# Shaping a minibinder for a RelE/ParE family toxin

The target is a type II toxin-antitoxin system RelE/ParE family toxin from Phyllobacteriaceae.

Target sequence: MKLVFLASTKPDLEWFRTYYEKIFPEGAGAARRQYVKAIDNIVFNPYIGRQVGMEGLRKFPVRKTPFAIVYEVFDDRVEIIRIWDQRADPELLELHEEAAVLE

Starting binder: MKIEFSKEDGKYIAELIMDNGSAIVILTKDEGTLYIEGKIFVFNVRENREAAEAIFDVILLYYPELEDDPDFKEFKRRFSKIFKKVLKEIDAEQ

A model of the two together, with the target as the first chain:
């Protein structure tokens, strides 16, 4: 299963890294392990995440962190759309995403 | 740790070979593809001009011990040069 990081994830990855480097460094190791586990779960079963918004759009939490992986499943790939800080303003998610049309 | 760089059939290939694993990056003008821990991560190069940094961030999620490793610092330096060259080639297509 191929995982495709869409350009929309760039600021999310930067925020994830910055958060655990500067704001909550004590949680960095655990967060990395939970992120890897979340990716492993999605690769093993792409339908594990809760369906949200448009058909095919799914969300799966990075446990014990404020982050969730927002992704879409295709026959040959999973497209990672956001690594979303769930504390962030929901309007920002809707304003920046191709799937926001339905929410 | 061993780092290797090559070019084959218009593709740049960058390899990290460690005792406990490996990471392979294949770079074209269209995509950067990271093979790591049996997974395939794809980054759009044309739409994500900072894809190199994203690739490094994912490698560090799997191998956090590399953050201060001098060979990994050299890997990042050399890969960044190649990535900039690829970006220049894209810009020249106009």
């Amino acid at each position: 299963m191929k995982l495709v990081f869409l350009a929309s994830t760039k600021p999310d990855l930067e925020w994830f890294r910055t958060y655990y480097e500067k704001i909550f460094p004590e949680g960095a190791g655990a967060a990395r392990r939970q992120y890897v586990k979340a990716i492993d779960n999605i690769v093993f079963n792409p339908y594990i995440g809760r369906q949200v918004g448009m058909e095919g759009l799914r969300k799966f939490p990075v446990r014990k962190t404020p982050f969730a992986i927002v992704y879409e499943v295709f026959d040959d790939r999973v497209e990672i759309i956001r690594i979303w800080d769930q504390r962030a303003d929901p309007e920002l998610l809707e304003l920046h995403e191709e799937a926001a049309v339905l929410e | 740790m061993k780092i290797e760089f090559s070019k084959e059939d218009g593709k740049y290939i960058a390899e990290l070979i460690m005792d406990n694993g490996s990471a392979i990056v294949i770079l074209t003008k269209d995509e950067g593809t990271l093979y790591i821990e049996g997974k395939i991560f794809v980054f759009n190069v044309r739409e994500n001009r900072e894809a190199a940094e994203a690739i490094f961030d994912v490698i560090l999620l799997y191998y956090p011990e590399l953050e201060d490793d001098p060979d990994f610092k050299e890997f990042k330096r050399r890969f960044s040069k190649i990535f900039k060259k690829v970006l220049k080639e894209i810009d020249a297509e106009q």

All structures and binding outcomes here are computed predictions, not measurements.

## The binder's first helix and strands

What happens with Glu50→Tyr in a binder loop, plus Leu61→Ala and Tyr62→Phe in the first helix?

Result: The variant ranks worse than the start. Neither design has a dependable pose on the target, so contacts cannot explain the difference.

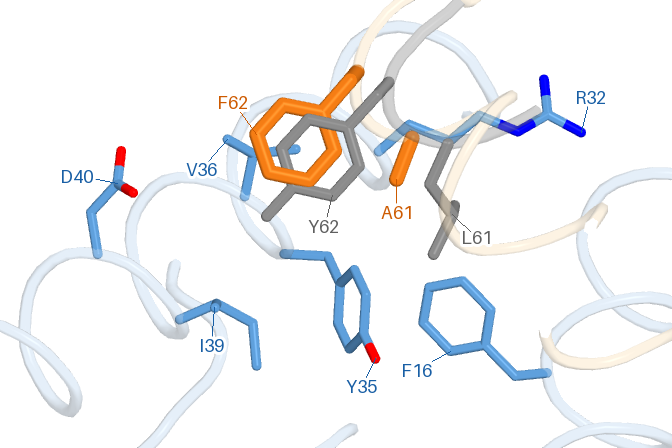
Leu61→Ala and Tyr62→Phe near target Phe16, Arg32, Tyr35 and Val36, with old side chains gray, new ones orange and target residues blue. Each close-up shows one of several predicted models, with close polar atoms joined by dashes; only those that persist from model to model count as bonds in the text.

How does Ser6→Arg, in the first strand, fare?

Result: It ranks better and becomes the running best. The binder now settles into a pose, yet Arg6 makes no lasting contact with the target, so any benefit is presumably indirect.

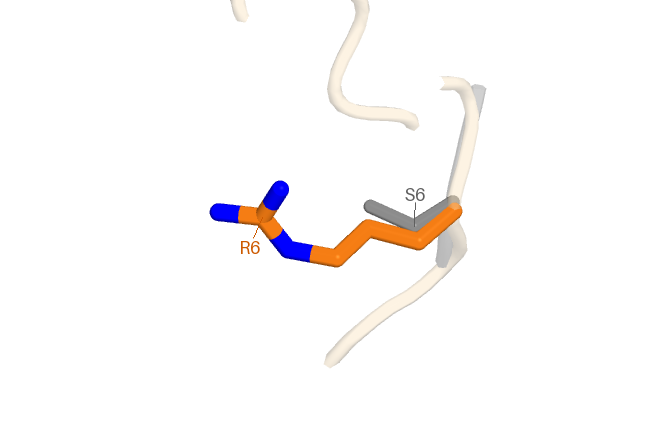
Ser6→Arg, with no target residue close enough to draw.

What does Phe43→Leu do in the fifth strand?

Result: The design ranks worse. Binder Phe43 rests against target Phe5, and with leucine the pose becomes uncertain. The smaller side chain may be a poorer partner for that ring.

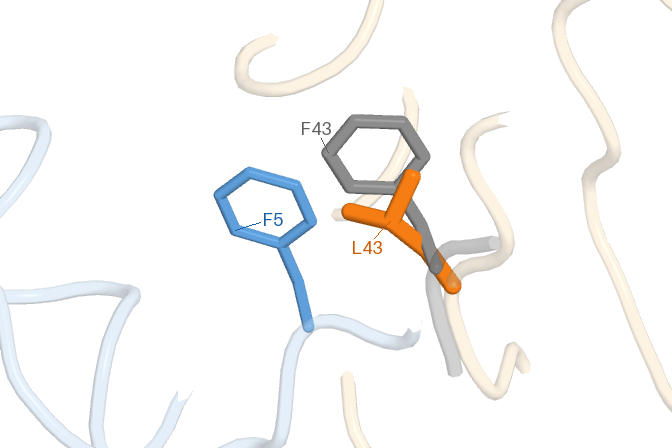
Phe43→Leu beside target Phe5.

What about Ile40→Phe in that strand, with Ala54→Val in the first helix?

Result: Together they rank worse. Binder Ile40 lies against target Lys2 and forms a backbone hydrogen bond with target Leu3, while binder Ala54 grazes target Leu13. The variant has no reliable pose, and either larger side chain could be responsible.

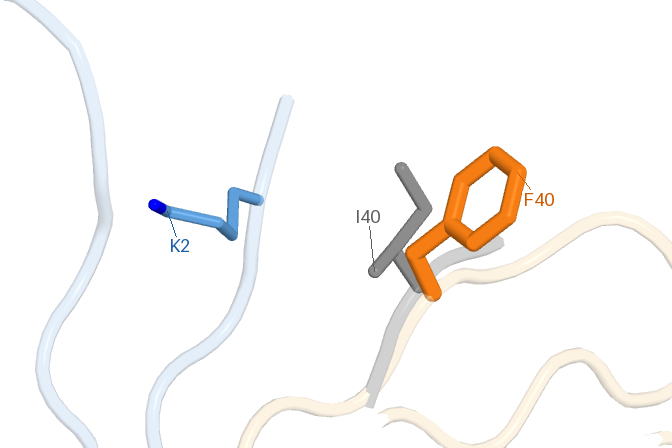
Ile40→Phe beside target Lys2.

## The face of the first helix

Where does Tyr62→Asp leave the design?

Result: It ranks worse. Binder Tyr62 covers target Val36, whereas the aspartate variant cannot be placed with confidence. A short, charged side chain probably suits this nonpolar spot poorly.

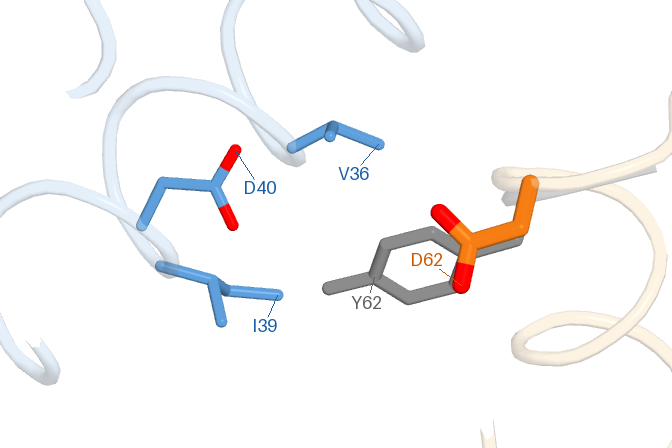
Tyr62→Asp, laid onto the earlier pose, near target Val36, Ile39 and Asp40.

How do Ala54→Ser and Leu61→Met fare together?

Result: The pair ranks far better and is carried forward. Binder Leu61 lies against target Arg32 and Tyr35; methionine keeps both neighbours and reaches Phe16 too, though the position's backbone hydrogen bond to Arg32 goes. Binder Ser54 only brushes target Lys10 and Leu13.

Elsewhere, binder Lys39 meets target Val43, binder Val58 meets target Phe5, and binder Glu67 forms a salt bridge with target Arg32. Flexible methionine plausibly fits well among the aromatic rings, but the two replacements share the credit.

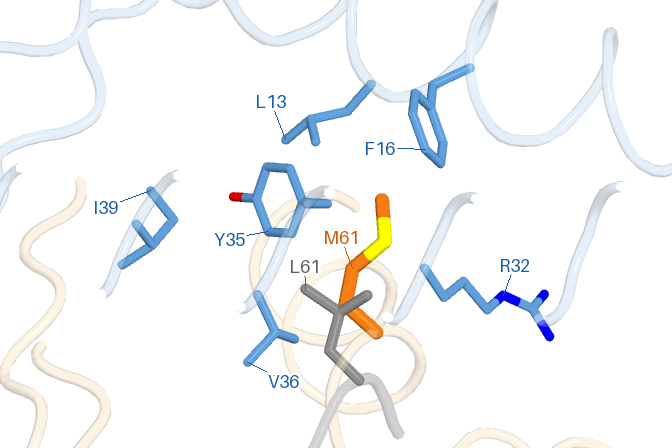
Leu61→Met among target Leu13, Phe16, Arg32 and Tyr35.

## The fifth strand and the loops

What follows from Phe41→Asn in the fifth strand?

Result: This variant ranks far worse. Binder Phe41 nestles among target Leu3, Phe5 and Ile39, and with asparagine no clear pose emerges. In this design, the ring's nonpolar packing seems hard to spare.

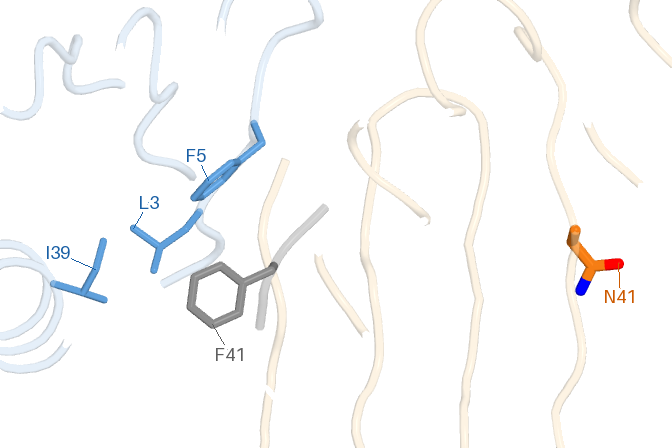
Phe41→Asn, laid onto the earlier pose, near target Leu3, Phe5 and Ile39.

What does Pro64→Gly do in the loop after the first helix?

Result: It ranks better, giving a new running best. Proline presses against target Arg32, while glycine hardly reaches it. Contact shrinks, so the gain may come from a freer loop backbone.

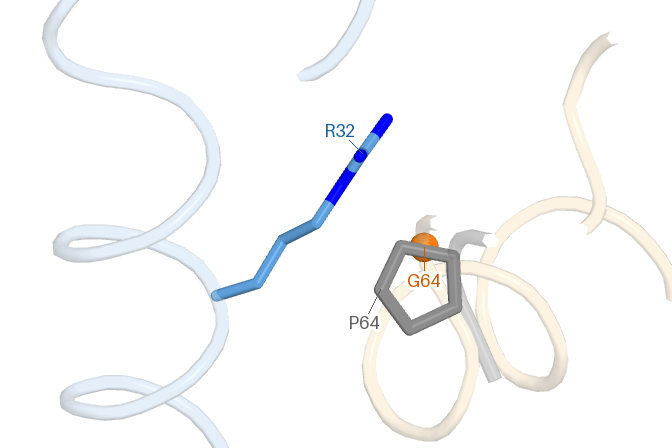
Pro64→Gly beside target Arg32.

How does Phe43→Leu fare on this running best?

Result: Here it ranks far worse. Both side chains sit against target Phe5, so the identity of the partner does not explain the drop. Leucine may simply fit that ring less well.

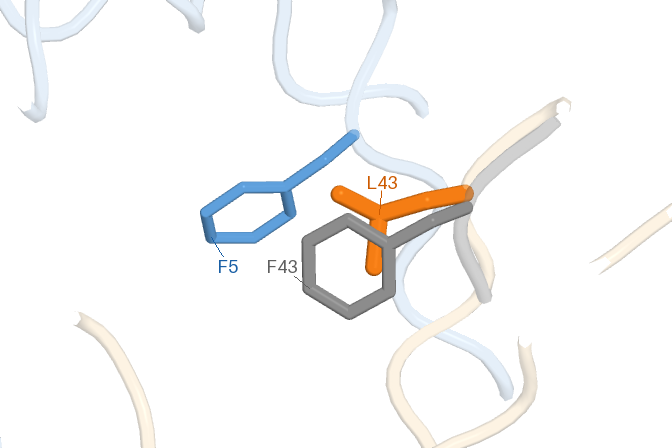
Phe43→Leu next to target Phe5.

What comes of Glu50→Gly in a loop, with Lys81→Glu in the second helix?

Result: The combination ranks better, and both are kept. Binder Glu50 gives up packing and a salt bridge with target Lys10, which glycine only skims. Position 81 has no stable target contact either way, but binder Asp57 now meets target Leu13. The salt bridge appears dispensable, though the source of the gain is unclear.

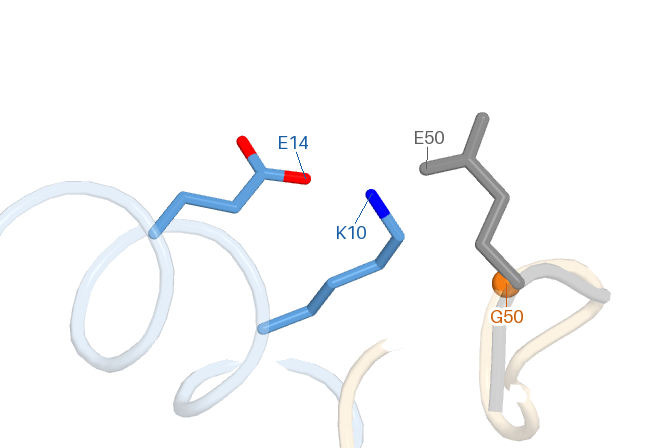
Glu50→Gly near target Lys10 and Glu14.

## Across strands, loops and helix

What happens when Phe43→Thr in the fifth strand accompanies Ser54→His in the first helix?

Result: The design ranks about the same, and the running best stands. Binder Thr43 still touches target Phe5 and adds a hydrogen bond to its backbone. Binder His54 goes beyond serine's light touch, lying against target Phe5, Thr9 and Lys10 and hydrogen-bonding to Thr9 and the Lys10 backbone.

Binder Met61 and Asp57 gain packing, but Asp57 also nears the like-charged target Glu14, and binder Ile40, Val42 and Val58 lose packing on the target's strand. Gains and losses may cancel.

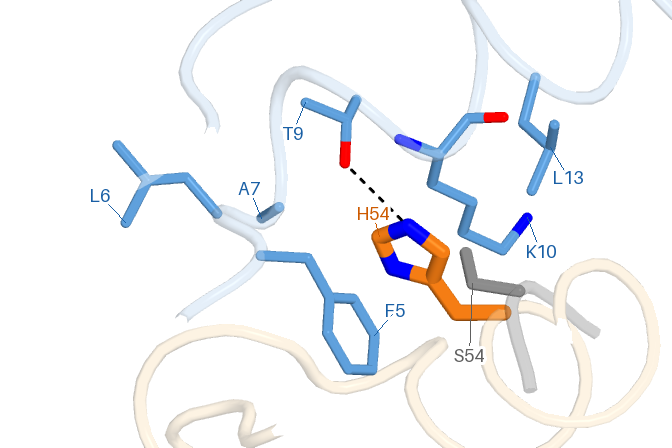
Ser54→His among target Phe5, Thr9, Lys10 and Leu13.

What about Gly32→Ala in the fourth strand, Phe41→Asn in the fifth and Glu67→Ile in a loop?

Result: The trio ranks far worse, with no dependable pose. Binder Gly32 has no regular target contact to lose, but the binder gives up the Phe41 ring and the Glu67 salt bridge to target Arg32. This trial cannot apportion the blame.

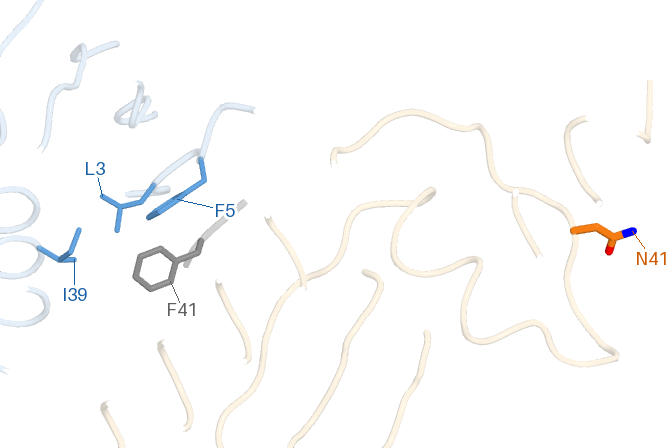
Phe41→Asn, laid onto the earlier pose, beside target Leu3, Phe5 and Ile39.

How do Glu47→Arg in a loop and Ser54→Gly in the first helix fare?

Result: They rank far worse. Binder Glu47 grazes target Ala7, whereas arginine reaches the target's tail, hydrogen-bonding to the backbone of Ala100 and Val101 and lying against Glu103. Binder Gly54 retains only a faint touch on target Leu13. Glycine may loosen the helix, and the tail contacts bring no net gain.

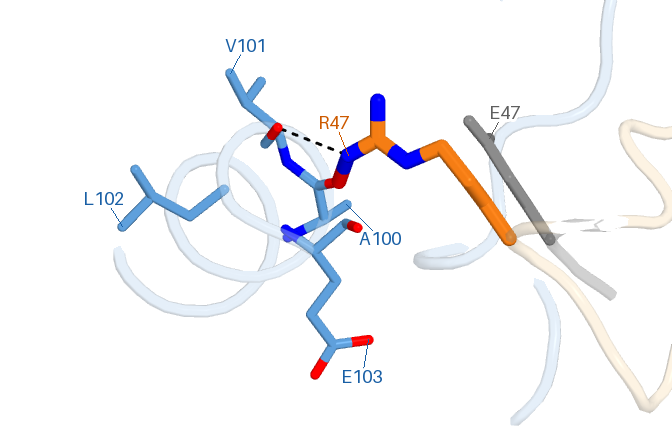
Glu47→Arg near target Ala100, Val101, Leu102 and Glu103.

What if Phe41→Asn and Glu67→Ile come with Glu53→Asp in the first helix?

Result: This set ranks better and becomes the running best. Of phenylalanine's three target partners, binder Asn41 keeps only Phe5. Binder Ile67 packs against target Glu21, removing a like-charge pairing there along with the Arg32 salt bridge. Binder position 53 trades a light touch on target Lys10 for proximity to the like-charged Glu14. Binder Lys39 gains target Ile39, and binder Val58 gains target Leu13.

These contacts do not readily explain the gain. The earlier trio differs only at binder positions 32 and 53, so context evidently matters for Asn41 and Ile67.

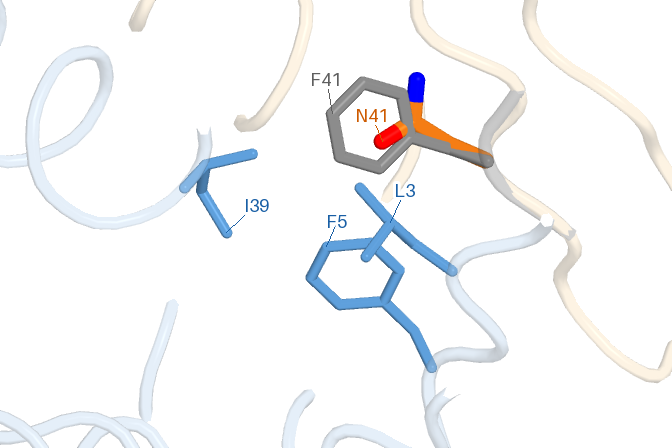
Phe41→Asn near target Leu3, Phe5 and Ile39.

What do Ser54→Gln, Val58→Tyr and Leu60→Asp do to the first helix?

Result: The design ranks far worse, and its pose becomes uncertain. In the running best, binder Ser54 brushes target Lys10 and Leu13, binder Val58 sits against target Phe5 and Leu13, and binder Leu60's backbone hydrogen-bonds to target Arg32. Crowding by tyrosine or the added charge could be at fault.

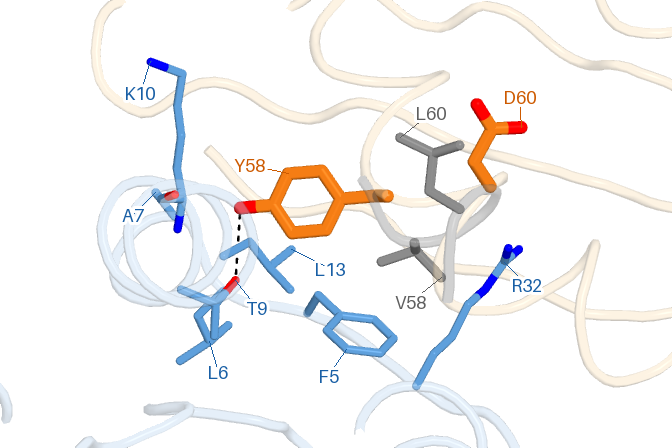
Val58→Tyr and Leu60→Asp near target Phe5, Leu13 and Arg32.

How does Asn41→Phe in the fifth strand fare alongside Ser54→Gln?

Result: The pair ranks worse. Binder Phe41 regains target Leu3 and Ile39, while binder Gln54 packs against target Lys10 and Leu13 and hydrogen-bonds to Thr9 and the Leu6 backbone. However, binder Lys39 loses target Ile39 and binder Val58 loses target Leu13. The larger side chains may displace their neighbours.

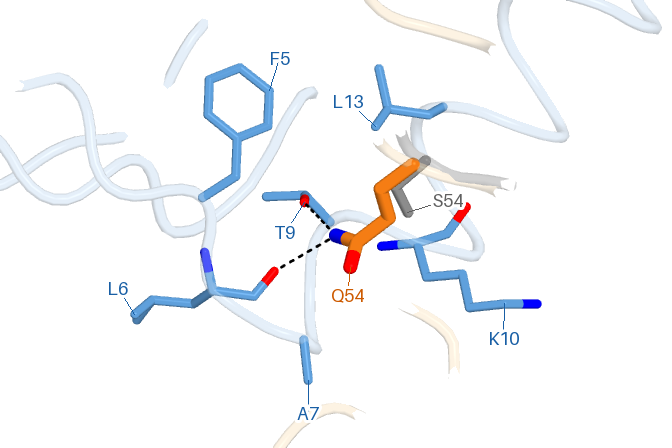
Ser54→Gln among target Leu6, Thr9, Lys10 and Leu13.

## The whole interface

The overall best carries Ser6→Arg, Phe41→Asn, Glu50→Gly, Glu53→Asp, Ala54→Ser, Leu61→Met, Pro64→Gly, Glu67→Ile and Lys81→Glu. It ranks far better than the start and has a confidently predicted interface.

Final binder: MKIEFRKEDGKYIAELIMDNGSAIVILTKDEGTLYIEGKINVFNVRENRGAADSIFDVILMYYGELIDDPDFKEFKRRFSEIFKKVLKEIDAEQ

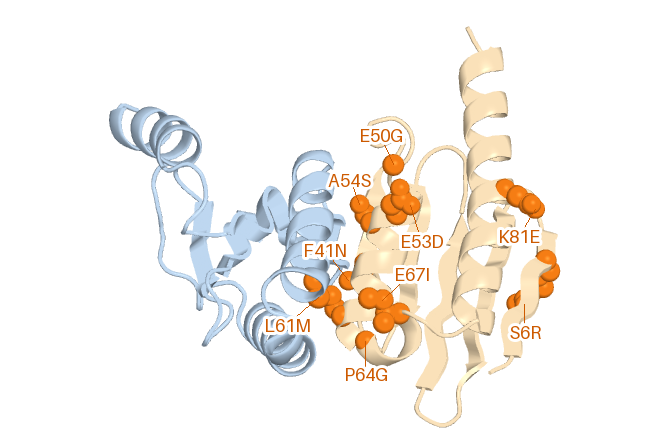
The final complex, with the target pale blue, the binder pale orange and side chains that differ from the start as orange spheres.

The predictions favor a binder strand paired with the target's own, with binder Ile40 and Val42 making backbone hydrogen bonds to target Leu3 and Phe5. Binder Phe43 packs against that Phe5, and binder Lys39 forms a salt bridge with target Asp40. Binder position 41 needs its ring in one context but accepts asparagine in another.

On the binder's helix, they favor nonpolar and aromatic packing: Val58 against target Phe5 and Leu13, Met61 against target Phe16 and Tyr35, and Tyr62 against target Val36. Binder Asp57 pairs with target Arg17. The best design has a small serine at binder position 54, although that position never changes alone, along with glycines at loop positions 50 and 64 and isoleucine at 67, against target Glu21.

The predictions argue against leucine at binder position 43, aspartate at 62, and adding contacts at the expense of the packing around them.